# Reading a nanobody interface with a DsrH/TusB family protein

The starting design is a 121-residue nanobody that sits across a helix and a strand of its target, a DsrH/TusB family sulfur metabolism protein from Thalassolituus. Every structure and binding effect described here is computed, and none is measured.

Target sequence: MTIHMLFSANQQTLSEASAMLKDKDTLLLVGNGCYLAEQVKHSNSLALSQDMAARGQTNTTIKLISDSEWVELVASSDQVISWLD

Starting design: EVQLVESGGGLVQPGGSLRLSCAASGSISSIPLKAWYRQAPGKGRELVAGILNNGITSYADSVKGRFTISRDNAKNTLYLQMNSLRPEDTAVYYCAFPIDTNGNGVYNKYWGQGTLVTVSS

Numbering runs sequentially along each chain, without an antibody scheme. The binder's Leu33 (CDR1), Tyr37 and Leu47 (framework), and Leu52, Ile56 and Ser58 (CDR2) rest against the target's helical stretch from Asp67 to Ala75. In CDR3, Gly105, Tyr107 and Lys109 pair backbone to backbone with target Ser82, Val80 and Asp78, while Val106 lies against target Gln79 and Ile81.

Each candidate is made from the best design so far and compared with it. All mutations are in the binder.

## Candidate 1

Problem: What does p.Tyr107Ile, in CDR3, do to the starting design?

Solution: It is predicted to be very harmful. Tyr107 both presses against target Val80 and shares a backbone hydrogen bond with it. With isoleucine, the binder cannot be placed reliably, suggesting that a shorter, branched side chain cannot replace the ring.

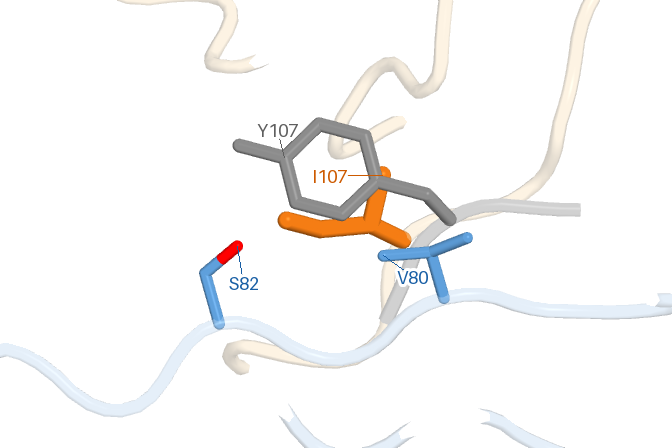
Close-up of p.Tyr107Ile with target Val80 and Ser82, showing the old side chain in gray, the new in orange and target residues in blue. Only one of the repeated predictions is pictured each time, with dashes for its possible hydrogen bonds; the description keeps to bonds found in a majority of the models.

## Candidate 2

Problem: How does p.Lys109Pro, further along CDR3, fare?

Solution: The modelled interface deteriorates sharply. Lys109 hydrogen-bonds to the backbone of target Ala75, Ser77 and Asp78. Proline has neither a side-chain amine nor a backbone NH to donate, which may explain why no convincing pose emerges in this background.

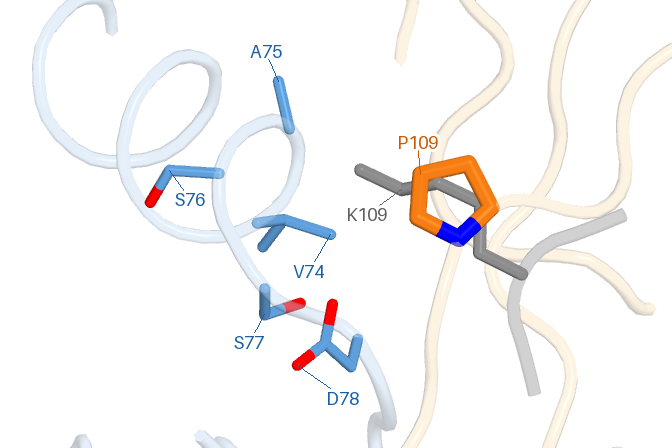
Close-up of p.Lys109Pro with target residues Val74 through Asp78.

## Candidate 3

Problem: What follows from p.Gly50Ser in CDR2?

Solution: This candidate is expected to be a much weaker binder. Gly50 only grazes target Val71, and the serine version has no dependable pose. There may be too little room for even a small side chain.

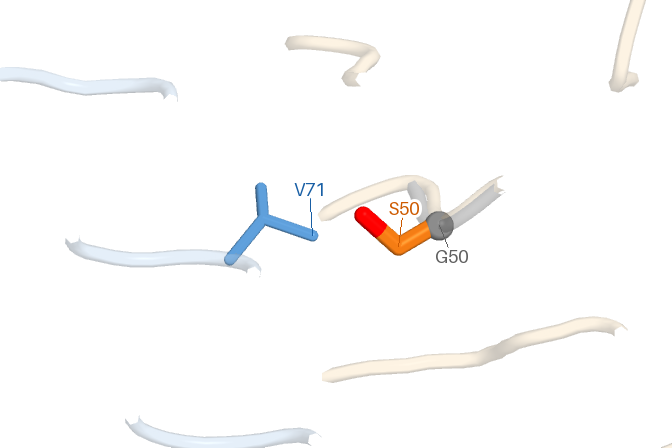
Close-up of p.Gly50Ser with target Val71.

## Candidate 4

Problem: How does CDR3 respond to p.Tyr107Val?

Solution: The mutation is computed to be highly unfavorable. Tyrosine's hold on target Val80 gives way to an uncertain pose. Valine generally suits strands, so the lost ring is a likelier cause than backbone preference.

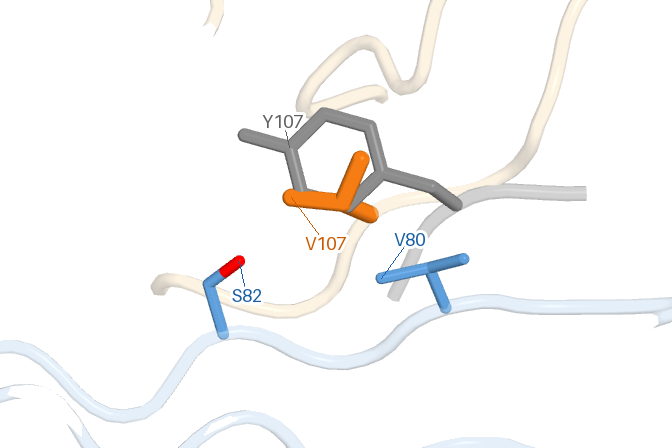
Close-up of p.Tyr107Val with target Val80 and Ser82.

## Candidate 5

Problem: What is the effect of p.Ser58Thr in CDR2?

Solution: It is predicted to be harmful. Ser58 nestles against target Ser68 and Val71, whereas the threonine version cannot be placed with confidence. The hydroxyl survives, so the extra methyl may crowd the helix.

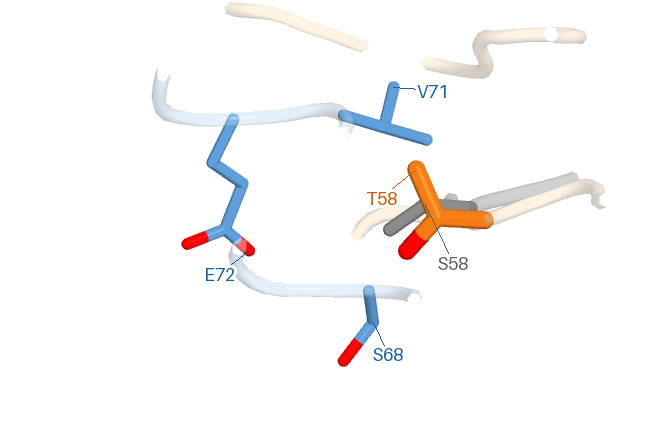
Close-up of p.Ser58Thr with target Ser68, Val71 and Glu72.

## Candidate 6

Problem: Where does p.Asn108Ile, in CDR3, leave the design?

Solution: A much weaker binder is expected. Asn108 hydrogen-bonds to target Gln79, which isoleucine's hydrocarbon side chain cannot do. No reliable pose results, perhaps because a greasy group suits this polar spot poorly.

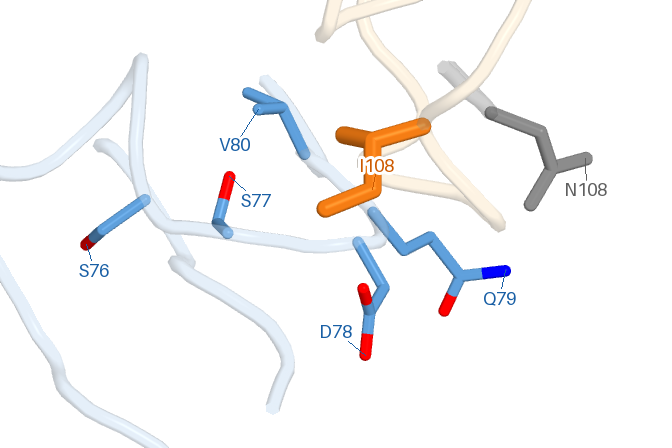
Close-up of p.Asn108Ile with target residues Ser76 through Val80.

## Candidate 7

Problem: What happens with p.Tyr107His, which swaps one CDR3 ring for another?

Solution: The modelled interface deteriorates severely. Histidine gives no trustworthy pose in place of tyrosine's contacts with target Val80. Its smaller, more polar ring probably covers that hydrophobic side chain less well.

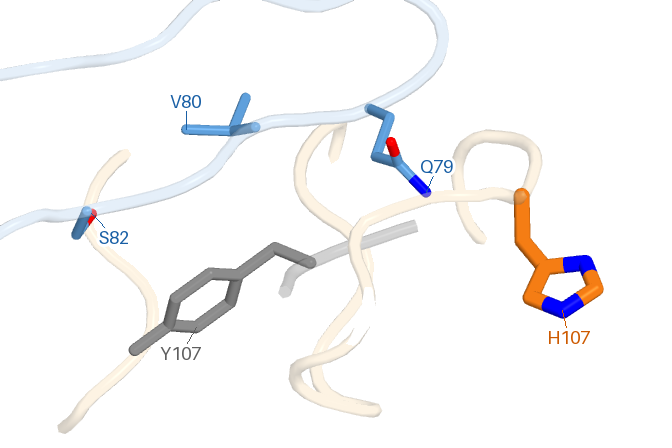
Close-up of p.Tyr107His with target Gln79, Val80 and Ser82.

## Candidate 8

Problem: How does p.Leu52Gln + p.Ile56Leu + p.Lys109Ile, spanning CDR2 and CDR3, perform?

Solution: The combination is computed to be strongly unfavorable. Beforehand, Leu52 touches target Trp70 and Val71, Ile56 touches target Asp67, and Lys109 bonds to the target backbone. Afterwards the pose is uncertain. Added polarity at 52 or the lost amine at 109 could matter, but neither is tested alone.

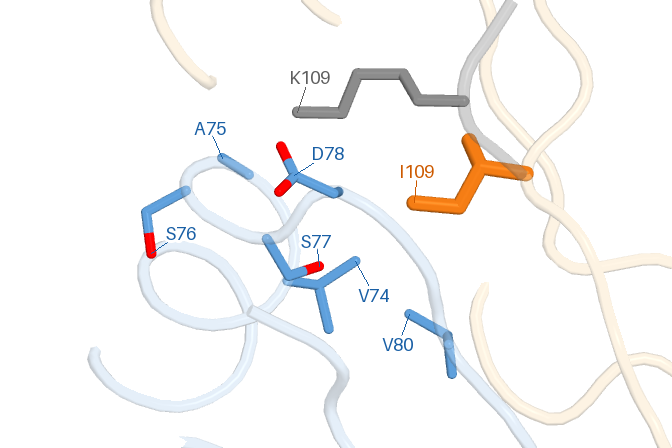
Close-up of p.Lys109Ile with target Val74 through Asp78 and Val80.

## Candidate 9

Problem: What does p.Asn108Arg do in CDR3?

Solution: A weaker binder is expected, and its placement is unreliable. Arginine can donate hydrogen bonds, but it may be too long to reproduce asparagine's link to target Gln79.

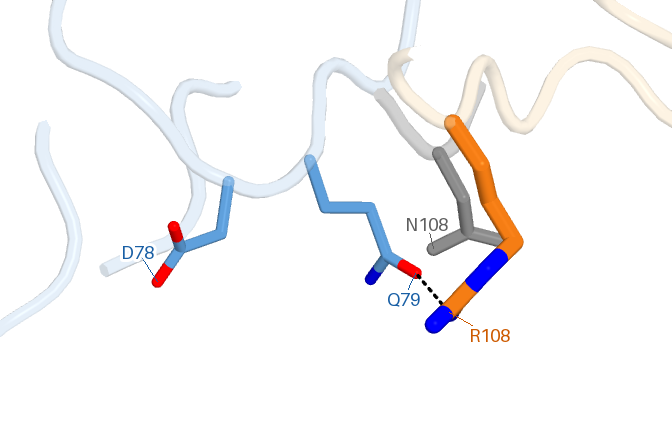
Close-up of p.Asn108Arg with target Asp78 and Gln79.

## Candidate 10

Problem: What comes of p.Pro98Lys, near the start of CDR3?

Solution: The modelled interface improves greatly, making this the best design so far. Pro98 merely brushes target Val74 and Val80. Lys98 lies against Val74 and hydrogen-bonds to the backbone of target Val74, Ala75 and Ser77. Exposed carbonyls at a helix's end welcome a positive amine, which probably explains the gain.

Meanwhile, Lys109 gives up its bond to target Ser77, and Ile56 gains contact with target Val71.

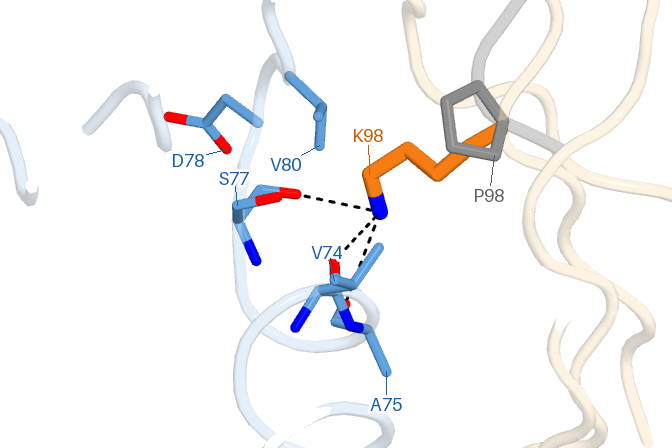
Close-up of p.Pro98Lys with target Val74, Ala75, Ser77, Asp78 and Val80.

## Candidate 11

Problem: With Lys98 carried forward, how does p.Gly50Phe + p.Ile56Met + p.Lys109Glu fare?

Solution: Together they are predicted to be very harmful, and no credible pose remains. Gly50 sits beside target Val71, Ile56 touches target Asp67, Trp70 and Val71, and Lys109 bonds to target Ala75. Crowding by phenylalanine or repulsion between glutamate and target Asp78 is plausible, but the effects cannot be separated.

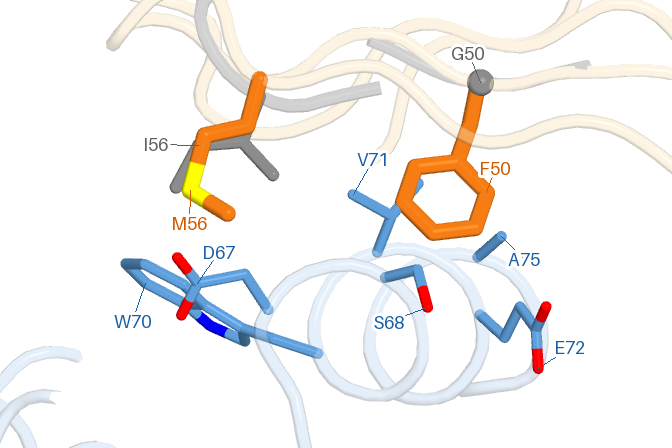
Close-up of p.Gly50Phe and p.Ile56Met with target Asp67, Trp70, Val71 and neighbors.

## Candidate 12

Problem: How does p.Gly105Asn, in CDR3, compare?

Solution: It is computed to be favorable and joins Lys98 in the best design so far. Asn105 keeps glycine's backbone hydrogen bond to target Ser82 and adds packing against that residue. Replacing flexible glycine may also steady the strand pairing.

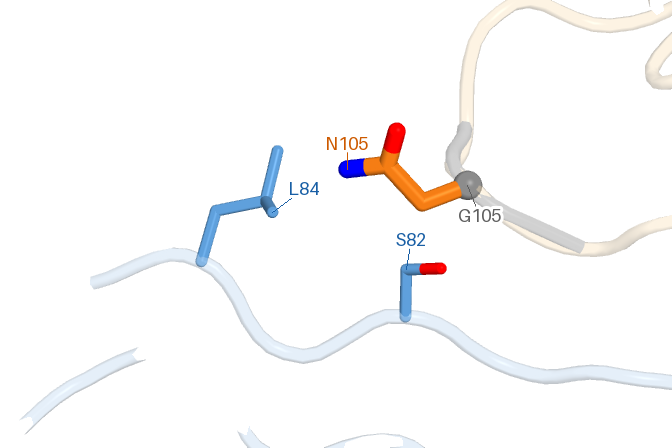
Close-up of p.Gly105Asn with target Ser82 and Leu84.

## Candidate 13

Problem: In the design carrying Lys98 and Asn105, what does p.Tyr107Leu do?

Solution: The modelled interface deteriorates drastically. Unlike tyrosine on target Val80, Leu107 makes no lasting contact. The binder shifts, Tyr37 loses its bond to target Ala75, and Leu47 leaves target Glu72 and Ala75. Tyr107 thus appears to help position the whole nanobody.

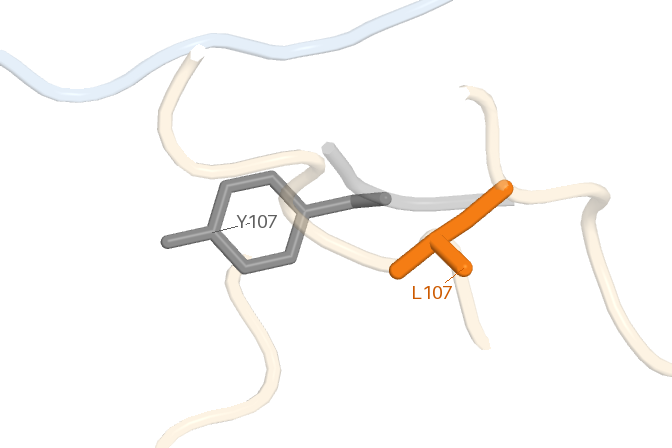
Close-up of p.Tyr107Leu, showing the binder alone.

## Candidate 14

Problem: What is the result of p.Ile56Trp in CDR2?

Solution: Binding is expected to be far weaker. Ile56 fits against target Asp67, Trp70 and Val71, while tryptophan leaves the pose unresolved. Its double ring is probably too bulky here.

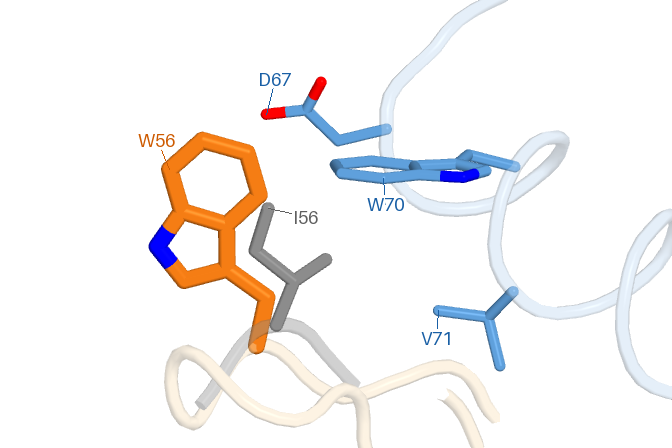
Close-up of p.Ile56Trp with target Asp67, Trp70 and Val71.

## Candidate 15

Problem: How does p.Ile56Leu behave on its own?

Solution: It is predicted to be harmless but brings no clear gain, so Ile56 stays. Leucine keeps the contacts with target Asp67 and Trp70 and loses Val71, while Ser58 picks up target Glu72. Similar size and hydrophobicity seem sufficient, making this mutation an unlikely sole cause of candidate 8's decline.

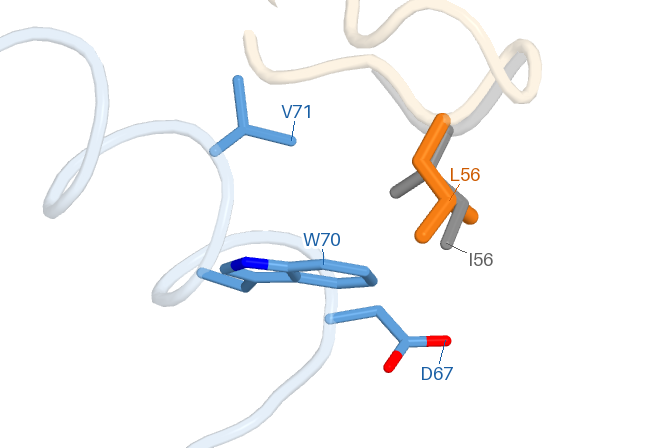
Close-up of p.Ile56Leu with target Asp67, Trp70 and Val71.

## Candidate 16

Problem: What does p.Gly50Glu, in CDR2, do to the interface?

Solution: The computed effect is highly unfavorable, with no dependable pose. Where glycine just reaches target Val71, glutamate introduces bulk and a negative charge near target Glu72. Since neutral serine also fares badly, limited space is the simplest reading.

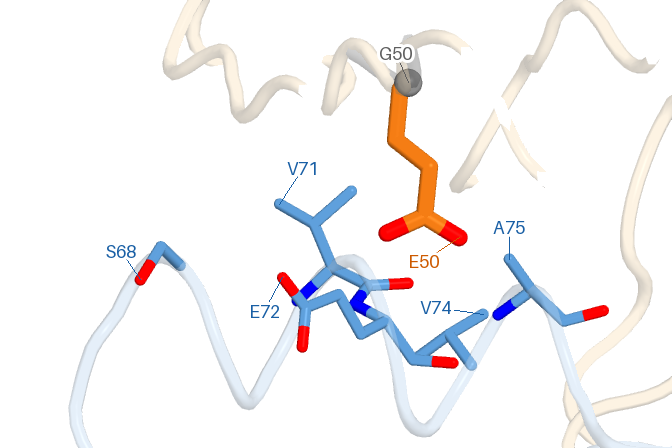
Close-up of p.Gly50Glu with target Ser68, Val71, Glu72, Val74 and Ala75.

## Candidate 17

Problem: How does p.Asn54Phe, in CDR2, turn out?

Solution: It is predicted to be harmful. Asn54 hardly reaches target Trp70, whereas Phe54 settles against it. Aromatic rings often pair well, so the contacts do not explain this result.

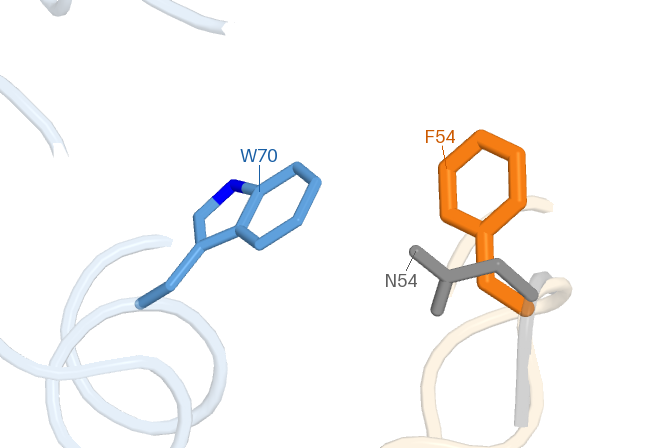
Close-up of p.Asn54Phe with target Trp70.

## Candidate 18

Problem: What follows from p.Pro32Leu + p.Asn108Thr + p.Lys109Pro, across CDR1 and CDR3?

Solution: A much stronger binder is expected, and all three mutations enter the best design so far. Pro32 has no stable target contact, but Leu32 reaches a hydrophobic patch of target Met5, Val74 and Val80. Thr108 and Pro109 give up the hydrogen bonds to target Gln79 and Ala75, only skimming the region around target Asp78.

The new packing could drive the gain, although no mutation is isolated. Pro109 is predicted to be very harmful in candidate 2 and may be tolerated here because Lys98 now bonds to the helix end.

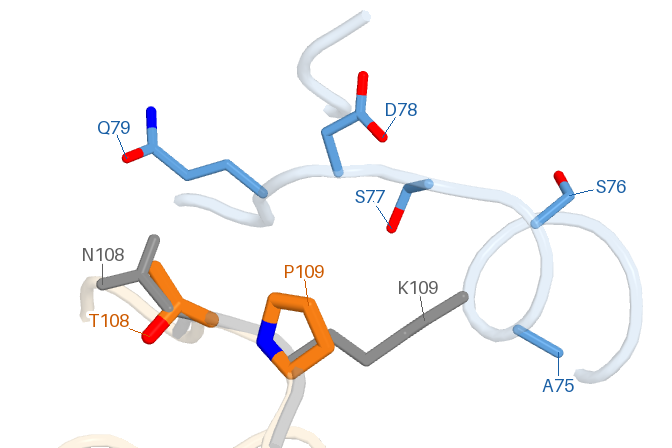
Close-up of p.Asn108Thr and p.Lys109Pro with target residues Ala75 through Gln79.

## Candidate 19

Problem: What does p.Leu32Met, in CDR1, do to this design?

Solution: The modelled interface is about as good as before, so Leu32 stays. Methionine keeps the contact with target Met5 but not those with Val74 and Val80. Either hydrophobic side chain seems to serve, though the contacts do not show why the loss costs so little.

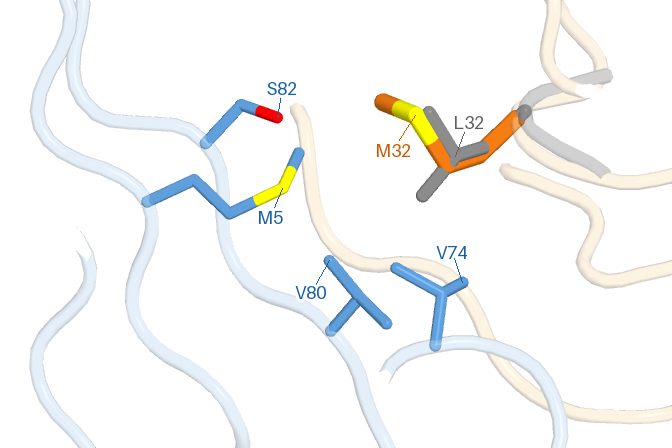
Close-up of p.Leu32Met with target Met5, Val74, Val80 and Ser82.

## The resulting design

The best design overall is candidate 18, carrying p.Pro32Leu + p.Pro98Lys + p.Gly105Asn + p.Asn108Thr + p.Lys109Pro. It is expected to be a much stronger binder than the starting design, and its interface is modelled with confidence.

Final design: EVQLVESGGGLVQPGGSLRLSCAASGSISSILLKAWYRQAPGKGRELVAGILNNGITSYADSVKGRFTISRDNAKNTLYLQMNSLRPEDTAVYYCAFKIDTNGNNVYTPYWGQGTLVTVSS

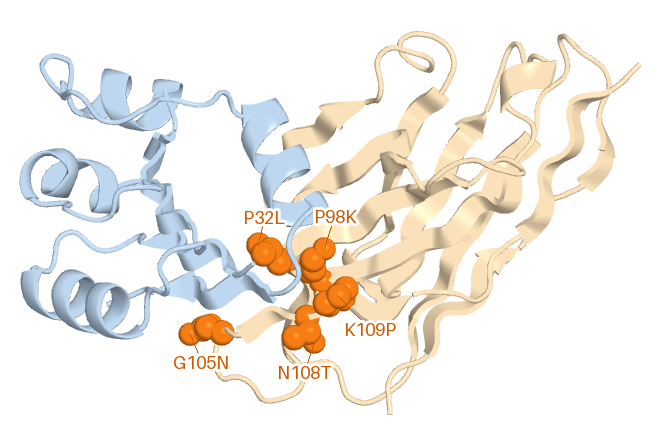
The whole final complex, with the target in pale blue, the binder in pale orange and side chains that differ from the start as orange spheres.

## What this target wants from a binder

Along the target strand, the predictions favor backbone pairing through binder Asn105 and Tyr107, with Val106 packing between them. Tyrosine on target Val80 outperforms isoleucine, valine, leucine and histidine.

At the end of the target helix, they favor Lys98 bonding to the backbone of Val74, Ala75 and Ser77, alongside Tyr37's bond to Ala75. Lysine at 109 appears dispensable only in the later background. At 108, threonine is accepted in combination, while isoleucine and arginine are disfavored.

Over the helix and the adjoining target Met5 patch, the models favor medium-sized hydrophobic side chains: leucine or methionine at binder position 32 and isoleucine or leucine at 56, supported by Leu33, Leu47 and Leu52. They also favor keeping Gly50 and Ser58, which ends up hydrogen-bonded to target Glu72. The predictions argue against any tested side chain at 50, threonine at 58, tryptophan at 56 and phenylalanine at 54.